Interviewer: The target is the archaeal 50S ribosomal protein L18e.

Target sequence: MKDSFATAVTEELQRAGRGKDAKFLGNISRLMSKPRKNLASVNLAKLDRITKKGEVVVVPGKLLGTGLLAHKLEIYSFGASKAAVEGVEKAGGSISPILELVKKHPKGTGVRIIK

Starting minibinder: SLSEEEKERIRKEVEKILEKLNTEEGQEEFKELARKHPEGAVYVLGELAKKASPKKLRLILKAYFLFKDVKKSSASVFRLMVRLERVLAERFNQ

Co-folded model of the target and the binder:
């Protein structure tokens, strides 16, 4: 376990008495460590097309506001335009920073990564 | 948005709170600061994380996890939190 960030996050989850999954945390830490120039951009139209109501989604990149999201999603991303945040909330969903994902879904069960 | 005077006031308060963040008193003080000045708190944590010692980085990460217990309500807070997360990931892996 060479990832100091994943180790520090794991220790804070243990202090809080929360479940954890070292493989999942390592994957999240690796995604967060990617160079910014390699981050994907995903717009609302794409999310609407490839997701279903109520899914938990990680976008390891920036969410863009182009298009319409017509159903509720629980989204975690590395960034979002103001229009994207508004569009997600208008659809009844939520968007949060990536570390909130490991707090709410520490085992990563059922989480989809969309690029 | 916050004036430079208010940012400096919040920075001094955050630094004092970080020194006692392992105590319940310090944690409650941080939560109250974050409730009153969510954008300022996250902004300051991000700036401090850029130069923090390893020990301070751990305290900043702890403060980040405490922040989730405070209502978050704006695109600007979201964007500042994302920025802080990336700084933390980079600094811990240097």
């Amino acid at each position: 376990m060479k990832d100091s960030f994943a180790t520090a996050v794991t220790e804070e989850l243990q202090r809080a008495g929360r479940g954890k999954d070292a493989k999942f945390l390592g994957n999240i830490s690796r995604l967060m460590s990617k160079p910014r120039k390699n981050l994907a951009s995903v717009n609302l139209a794409k999310l609407d097309r490839i997701t279903k109501k109520g899914e938990v989604v990680v976008v390891p990149g920036k969410l863009l506001g182009t298009g319409l999201l017509a159903h509720k999603l629980e989204i975690y991303s590395f960034g979002a335009s103001k229009a994207a945040v508004e569009g997600v909330e208008k659809a009844g969903g939520s968007i949060s920073p990536i570390l909130e994902l490991v707090k709410k879904h520490p085992k990563g069960t059922g989480v989809r990564i969309i690029k | 948005s916050l004036s430079e005077e208010e940012k400096e006031r919040i920075r001094k308060e955050v630094e004092k709170i970080l020194e006692k963040l392992n105590t319940e008193e310090g944690q409650e003080e941080f939560k109250e600061l974050a409730r009153k000045h969510p954008e300022g708190a996250v902004y300051v944590l991000g700036e401090l994380a850029k130069k923090a010692s390893p020990k301070k980085l751990r305290l900043i990460l702890k403060a980040y996890f405490l922040f989730k217990d405070v209502k978050k309500s704006s695109a600007s807070v979201f964007r500042l939190m994302v920025r802080l997360e990336r700084v933390l990931a980079e600094r811990f892996n240097q």

Designer: Every structure and binding outcome here is a computed prediction, not a measurement.

Interviewer: With V82D, E85Y and F92M, would the binder hold the target more firmly?

Designer: Less firmly, by prediction. In the starting binder, Val82 rests on the target's Phe78, Glu85 hydrogen-bonds to the backbone of target Ile98 and Leu99, and Phe92 lies against target Ser4, Phe5 and Ala8. This candidate has no reliable pose, and no single replacement can be blamed.

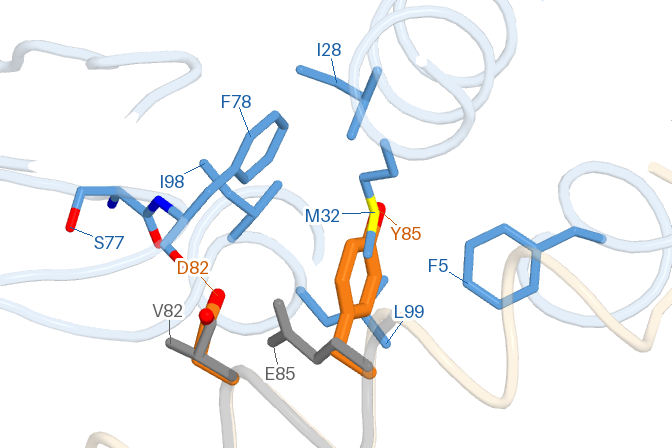
E85Y and V82D overlaid on the earlier pose near target Phe78 and Ile98, with old side chains gray, new ones orange and target residues blue. Here and below, any dashes link polar atoms that lie close in one sampled model; only those that persist from model to model count as bonds in the text.

Interviewer: What is F78R likely to do to binding?

Designer: Likely diminish it. The binder's Phe78 covers target Gly79, Ala80 and Ile95 through Pro97. Arginine leaves the placement uncertain, so this version may depend on that ring's packing.

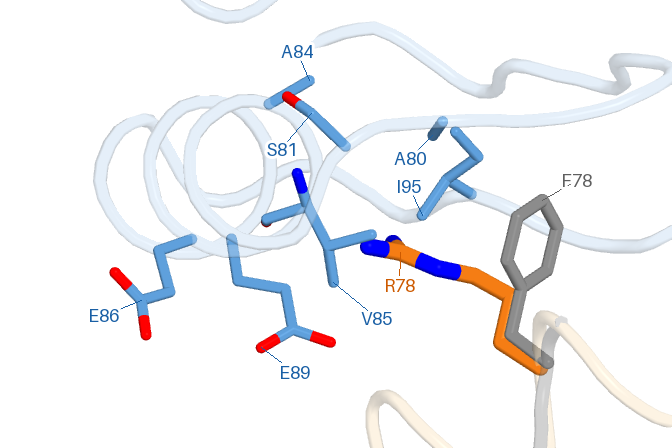
F78R overlaid on the earlier pose, near target Ala80, Glu89 and Ile95.

Interviewer: Does N93D make a better or worse binder?

Designer: A worse one, as modelled, with no dependable pose. The binder's Asn93 hydrogen-bonds to target Asp3 and the backbone of Ser4 and Phe5. Aspartate lacks the amide's donor group and might repel Asp3.

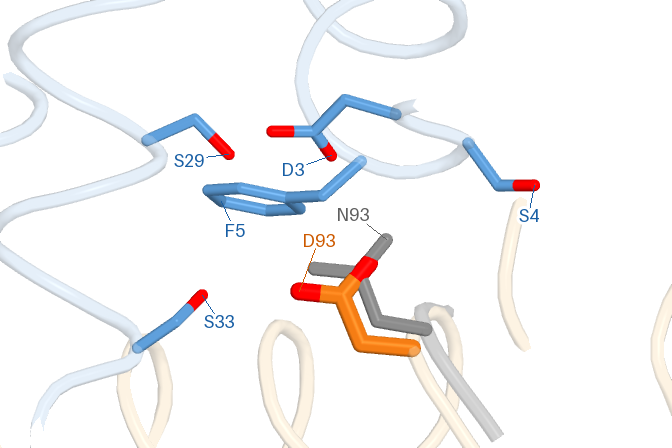
N93D overlaid on the earlier pose, near target Asp3, Ser4 and Phe5.

Interviewer: Is F78V predicted to strengthen or weaken binding?

Designer: To weaken it, leaving the docking unresolved. Valine is nonpolar, but probably too short to cover the ring's patch on the target.

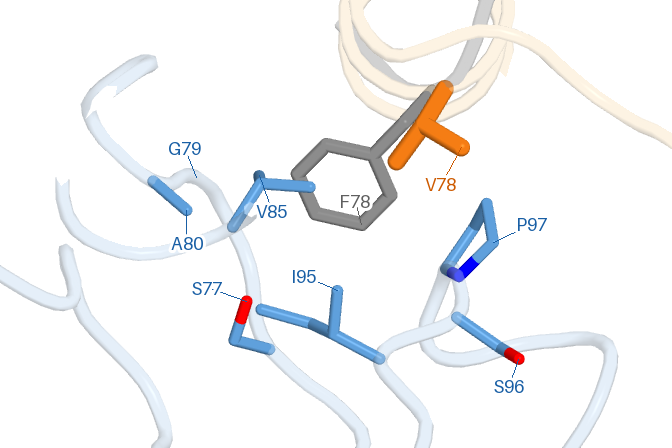
F78V overlaid on the earlier pose, near target Gly79, Ile95 and Pro97.

Interviewer: How would a candidate carrying E85F, L88F and F92L fare?

Designer: Likely worse than the running best, with no convincing pose. Phenylalanine cannot make binder Glu85's side-chain hydrogen bonds, but the other replacements, both beside target Phe5, could also matter.

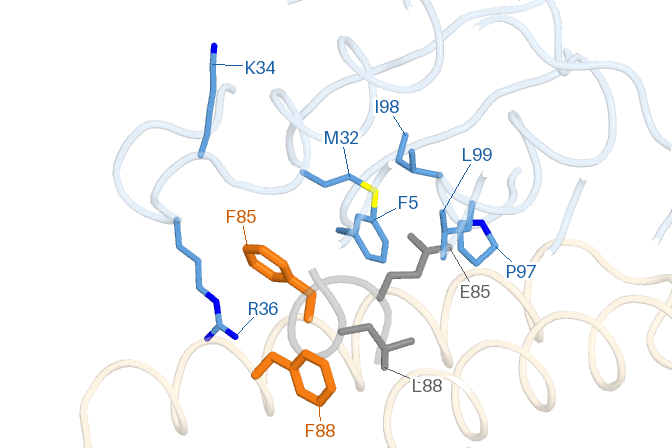
E85F and L88F overlaid on the earlier pose, near target Phe5, Ile98 and Leu99.

Interviewer: Suppose F78M is introduced. What happens?

Designer: Binding would probably weaken, and the pose is again uncertain. Even a long, flexible nonpolar chain apparently cannot stand in for the ring here.

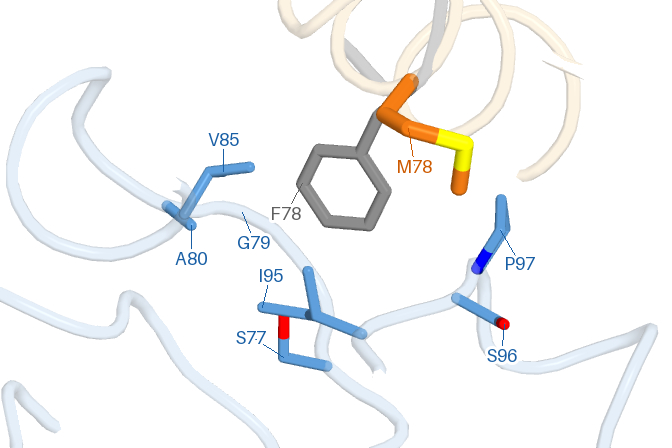
F78M overlaid on the earlier pose, near target Ala80, Ile95 and Pro97.

Interviewer: Would N93W give a firmer hold?

Designer: A looser one is predicted, without a settled pose. Tryptophan is bulky and presumably cannot reproduce the binder asparagine's hydrogen bonds near the start of the target chain.

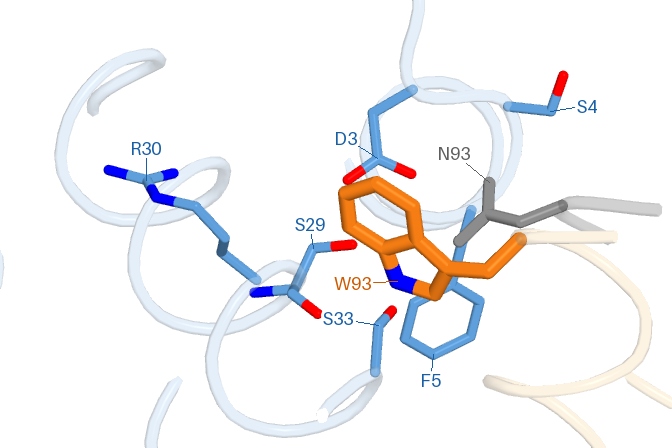
N93W overlaid on the earlier pose, near target Asp3, Phe5 and Ser33.

Interviewer: What is the likely effect of N22H?

Designer: Likely none. Neither residue in this binder loop keeps contact with the target. Elsewhere, binder Lys62 gains a salt bridge to target Glu12, but the running best stays.

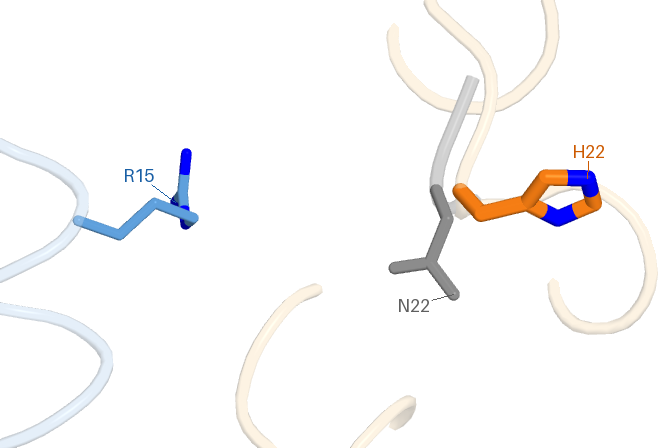
N22H, with target Arg15.

Interviewer: Do V82F, R86E and A89E make a better or worse binder?

Designer: Worse, by prediction, with no trustworthy pose. Replacing binder Arg86 removes a like charge near target Arg36, but Glu89 puts a charge where the binder's alanine meets target Phe5. Their effects cannot be separated from the larger ring at 82.

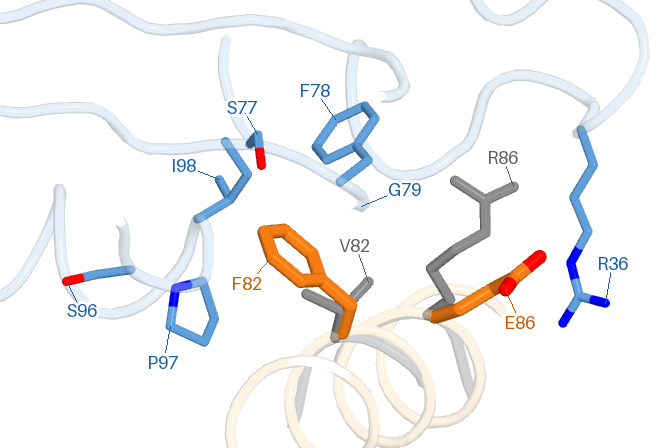
V82F and R86E overlaid on the earlier pose, near target Arg36, Phe78 and Pro97.

Interviewer: Should L61V strengthen or weaken binding?

Designer: It is predicted to weaken it, and the placement becomes doubtful. Leu61, on the binder's fourth helix, nestles against target Ala8, Val9 and Glu12. Valine may not reach far enough.

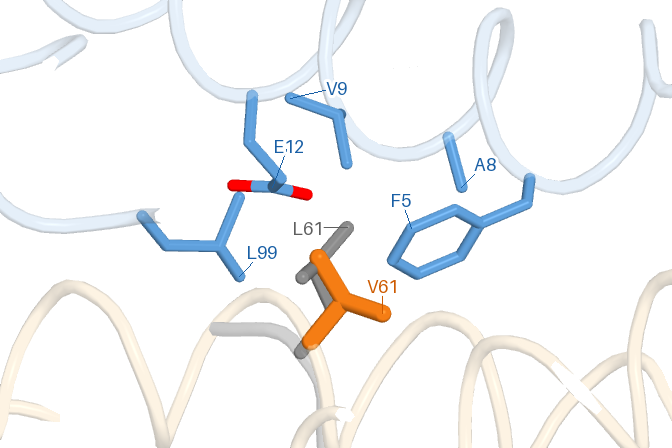
L61V, with target Ala8, Val9 and Glu12.

Interviewer: How would L61P, E85F and F92Y fare together?

Designer: Likely worse than the running best, with no clear pose. Proline tends to disrupt helices, though the replacements also disturb binder Glu85's hydrogen bonds and Phe92's packing site.

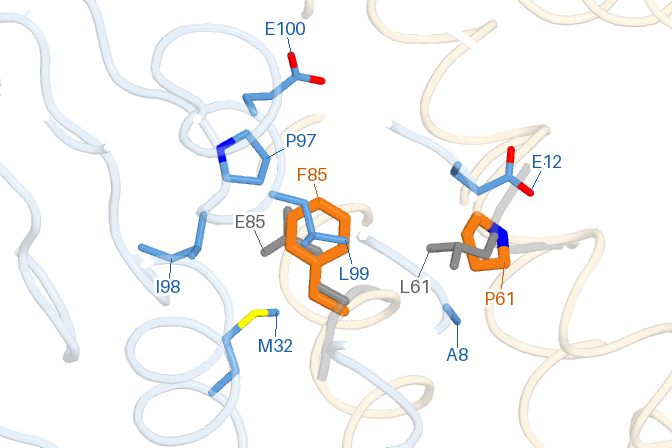
E85F and L61P overlaid on the earlier pose, near target Ala8, Ile98 and Leu99.

Interviewer: Suppose the binder takes K68V?

Designer: Predicted binding improves greatly, making this the running best. The binder's Lys68 sits near target Arg18, another positive charge. Valine removes that likely repulsion and packs against target Glu100, while binder Lys71 and Lys62 gain salt bridges to target Glu100 and Glu12.

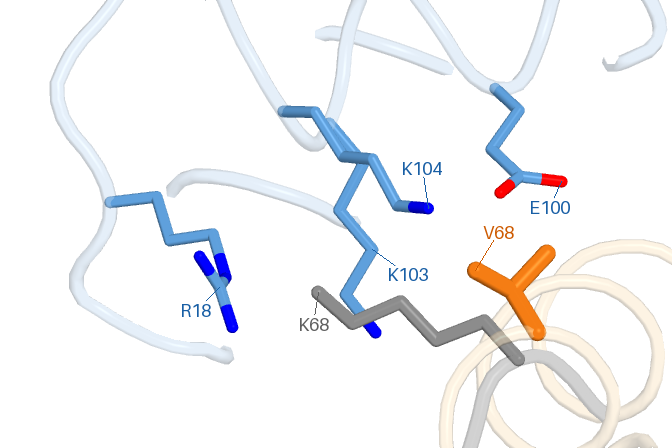
K68V, with target Arg18, Glu100 and Lys103.

Interviewer: Would adding F78K, V82F and E85Q make it hold more firmly?

Designer: Yes, by prediction, and all three carry forward. Binder Lys78 trades the ring's packing for a hydrogen bond to target Ile95's backbone. Binder Phe82 spreads over target Phe78, Gly79, Ser96 and Pro97, perhaps taking over the lost ring's job. Binder Gln85 keeps the bonds to target Ile98 and Leu99 and adds the backbone of Ser77 and Phe78. The credit belongs to the combination.

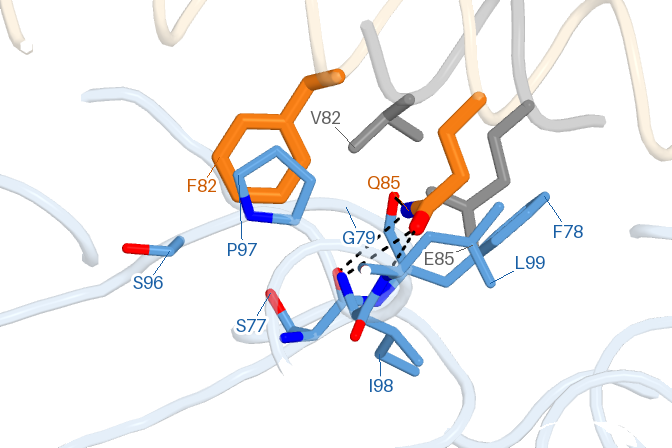
E85Q and V82F, with target Ser77, Phe78, Pro97 and Ile98.

Interviewer: What is Q85E likely to do?

Designer: Likely nothing, so glutamine stays. Glutamate loses the bonds to target Ser77 and Phe78 but retains those to Ile98 and Leu99, suggesting these are the ones that count.

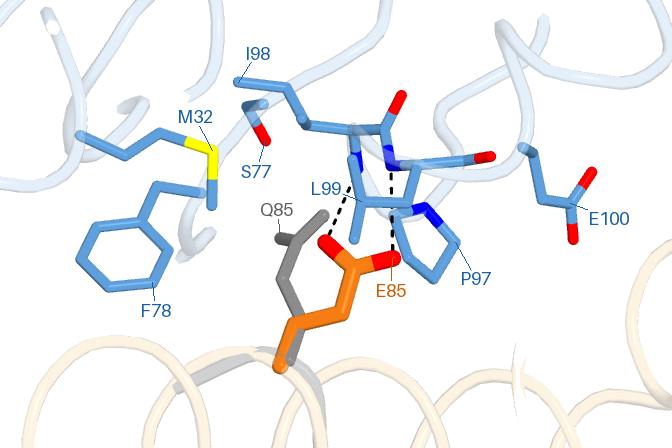
Q85E, with target Ser77, Phe78, Ile98 and Leu99.

Interviewer: Is the binder better or worse with R58V?

Designer: Worse, as modelled. Binder Arg58 leans on target Ala8 and forms a salt bridge with Glu11. Valine has no lasting contact, and those losses apparently outweigh relief from the nearby positive charge of target Arg15.

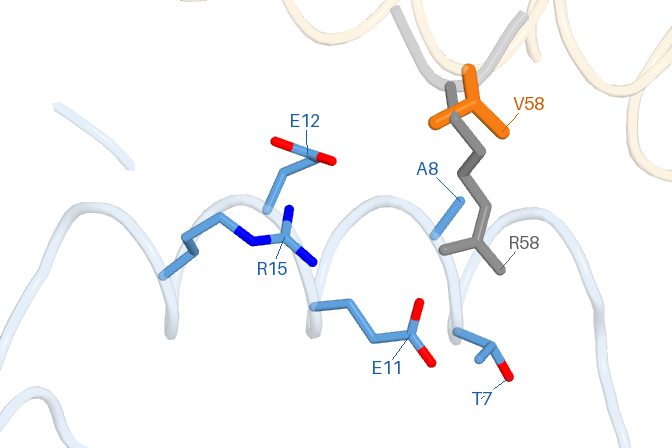
R58V, with target Ala8, Glu11 and Arg15.

Interviewer: Are F82Y, L88F and E90R predicted to strengthen or weaken binding?

Designer: To weaken it. Binder Tyr82 adds hydrogen bonds to target Ser77 and Ser96, and Phe88 reaches target Phe5. However, binder Arg90 gives up glutamate's salt bridge to target Arg36, and binder Lys62 loses its bridge to target Glu12. Those losses may matter, but no replacement is isolated.

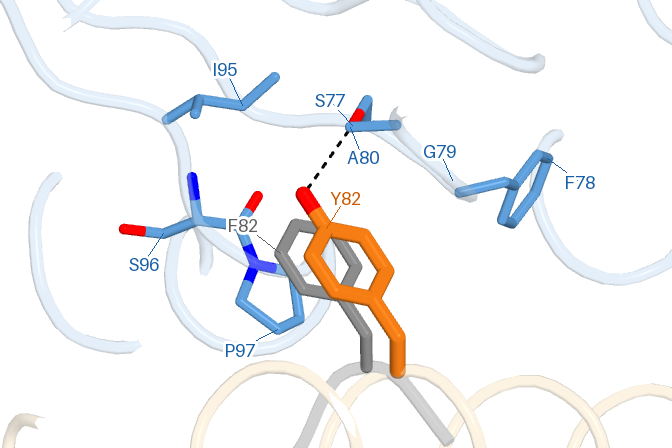
F82Y, with target Ser77, Phe78 and Ser96.

Interviewer: How would R58L compare with the running best?

Designer: Likely far worse. Leucine only grazes target Ala8 and, like valine, cannot pair with Glu11. Binder Lys62 also loses its bridge to target Glu12. The contacts don't fully explain so large a drop.

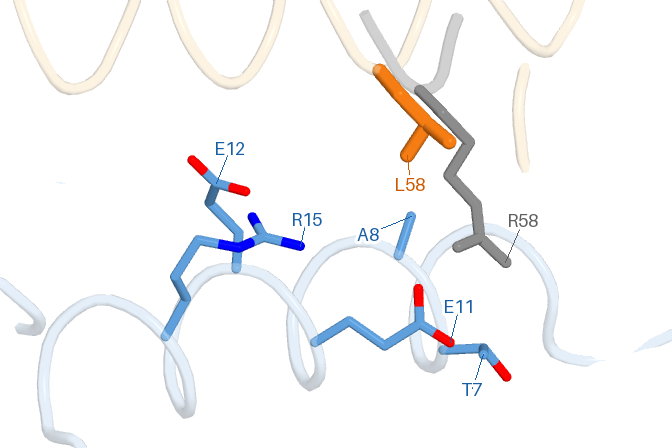
R58L, with target Ala8, Glu11 and Glu12.

Interviewer: Suppose A89V is introduced?

Designer: Predicted binding hardly changes, so alanine stays. Both binder residues touch target Phe5 and Phe78, and the extra bulk seems merely tolerated.

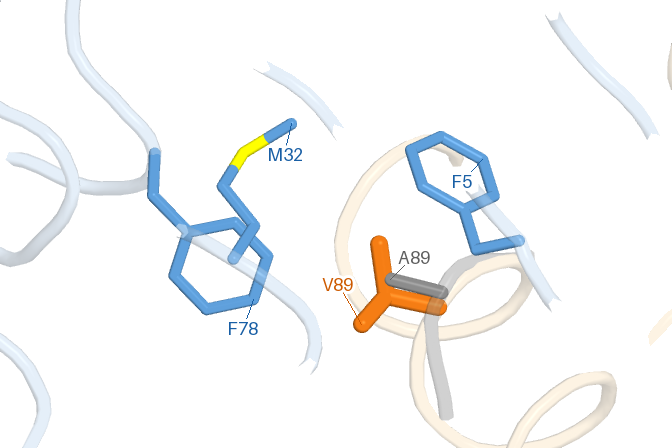
A89V, with target Phe5 and Phe78.

Interviewer: Would K78R give a firmer hold?

Designer: Yes, by prediction, and it becomes the running best. The binder exchanges lysine's bond to target Ile95's backbone for a salt bridge with target Glu89. Arginine here fares worse in the starting design, so context matters: possibly binder Phe82 now supplies the packing, freeing position 78 to pair with a charge.

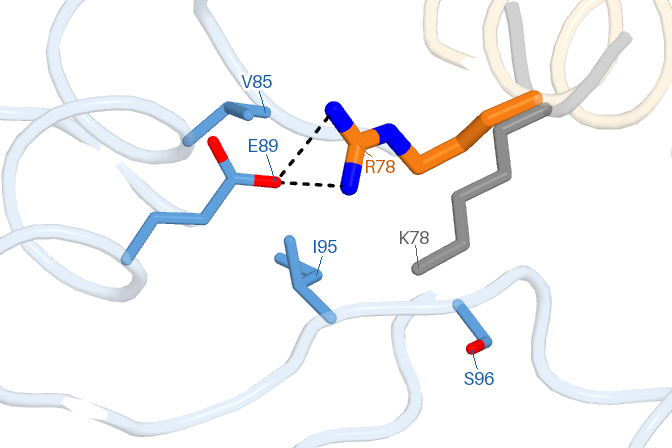
K78R, with target Glu89 and Ile95.

Interviewer: Which design is best overall?

Designer: That last candidate, carrying K68V, F78R, V82F and E85Q. It is predicted to bind far better than the start, with a confidently modelled interface.

Final sequence: SLSEEEKERIRKEVEKILEKLNTEEGQEEFKELARKHPEGAVYVLGELAKKASPKKLRLILKAYFLFVDVKKSSASVRRLMFRLQRVLAERFNQ

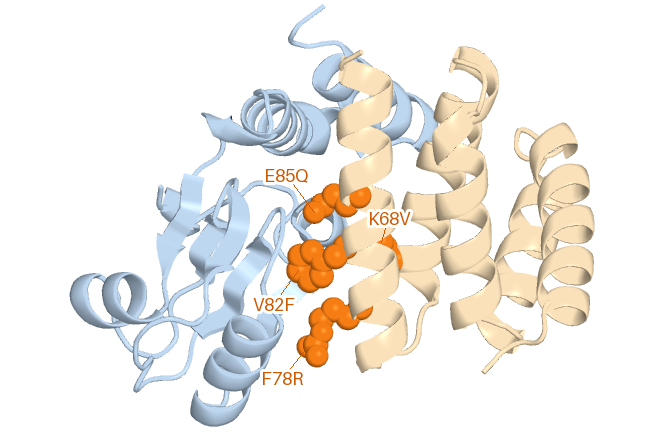
The final complex, with the target pale blue, the binder pale orange and side chains differing from the start as orange spheres.

Interviewer: What does this target want from a binder?

Designer: The predictions favor an interface carried by the binder's fourth and fifth helices. On the fourth, they favor Arg58 pairing with target Glu11, Leu61 against target Ala8 and Val9, and a small uncharged residue such as valine at 68. Binder Lys62 and Lys71 meet target Glu12 and Glu100, and binder Phe65 adds packing.

On the fifth, they favor an aromatic ring over the target's Gly79 and Pro97 patch, best supplied by Phe82 with Arg78 reaching target Glu89. Binder position 85 suits glutamine or glutamate, bonding to the backbone of target Ile98 and Leu99, and 89 accepts alanine or valine. The best design also keeps Glu90 opposite target Arg36 and Phe92 on target Phe5, though neither is tested alone.

The predictions argue against lysine at binder position 68, valine or leucine at 58, shortening Leu61, aspartate or tryptophan in place of Asn93, and removing the ring at 78 with no other to cover its patch.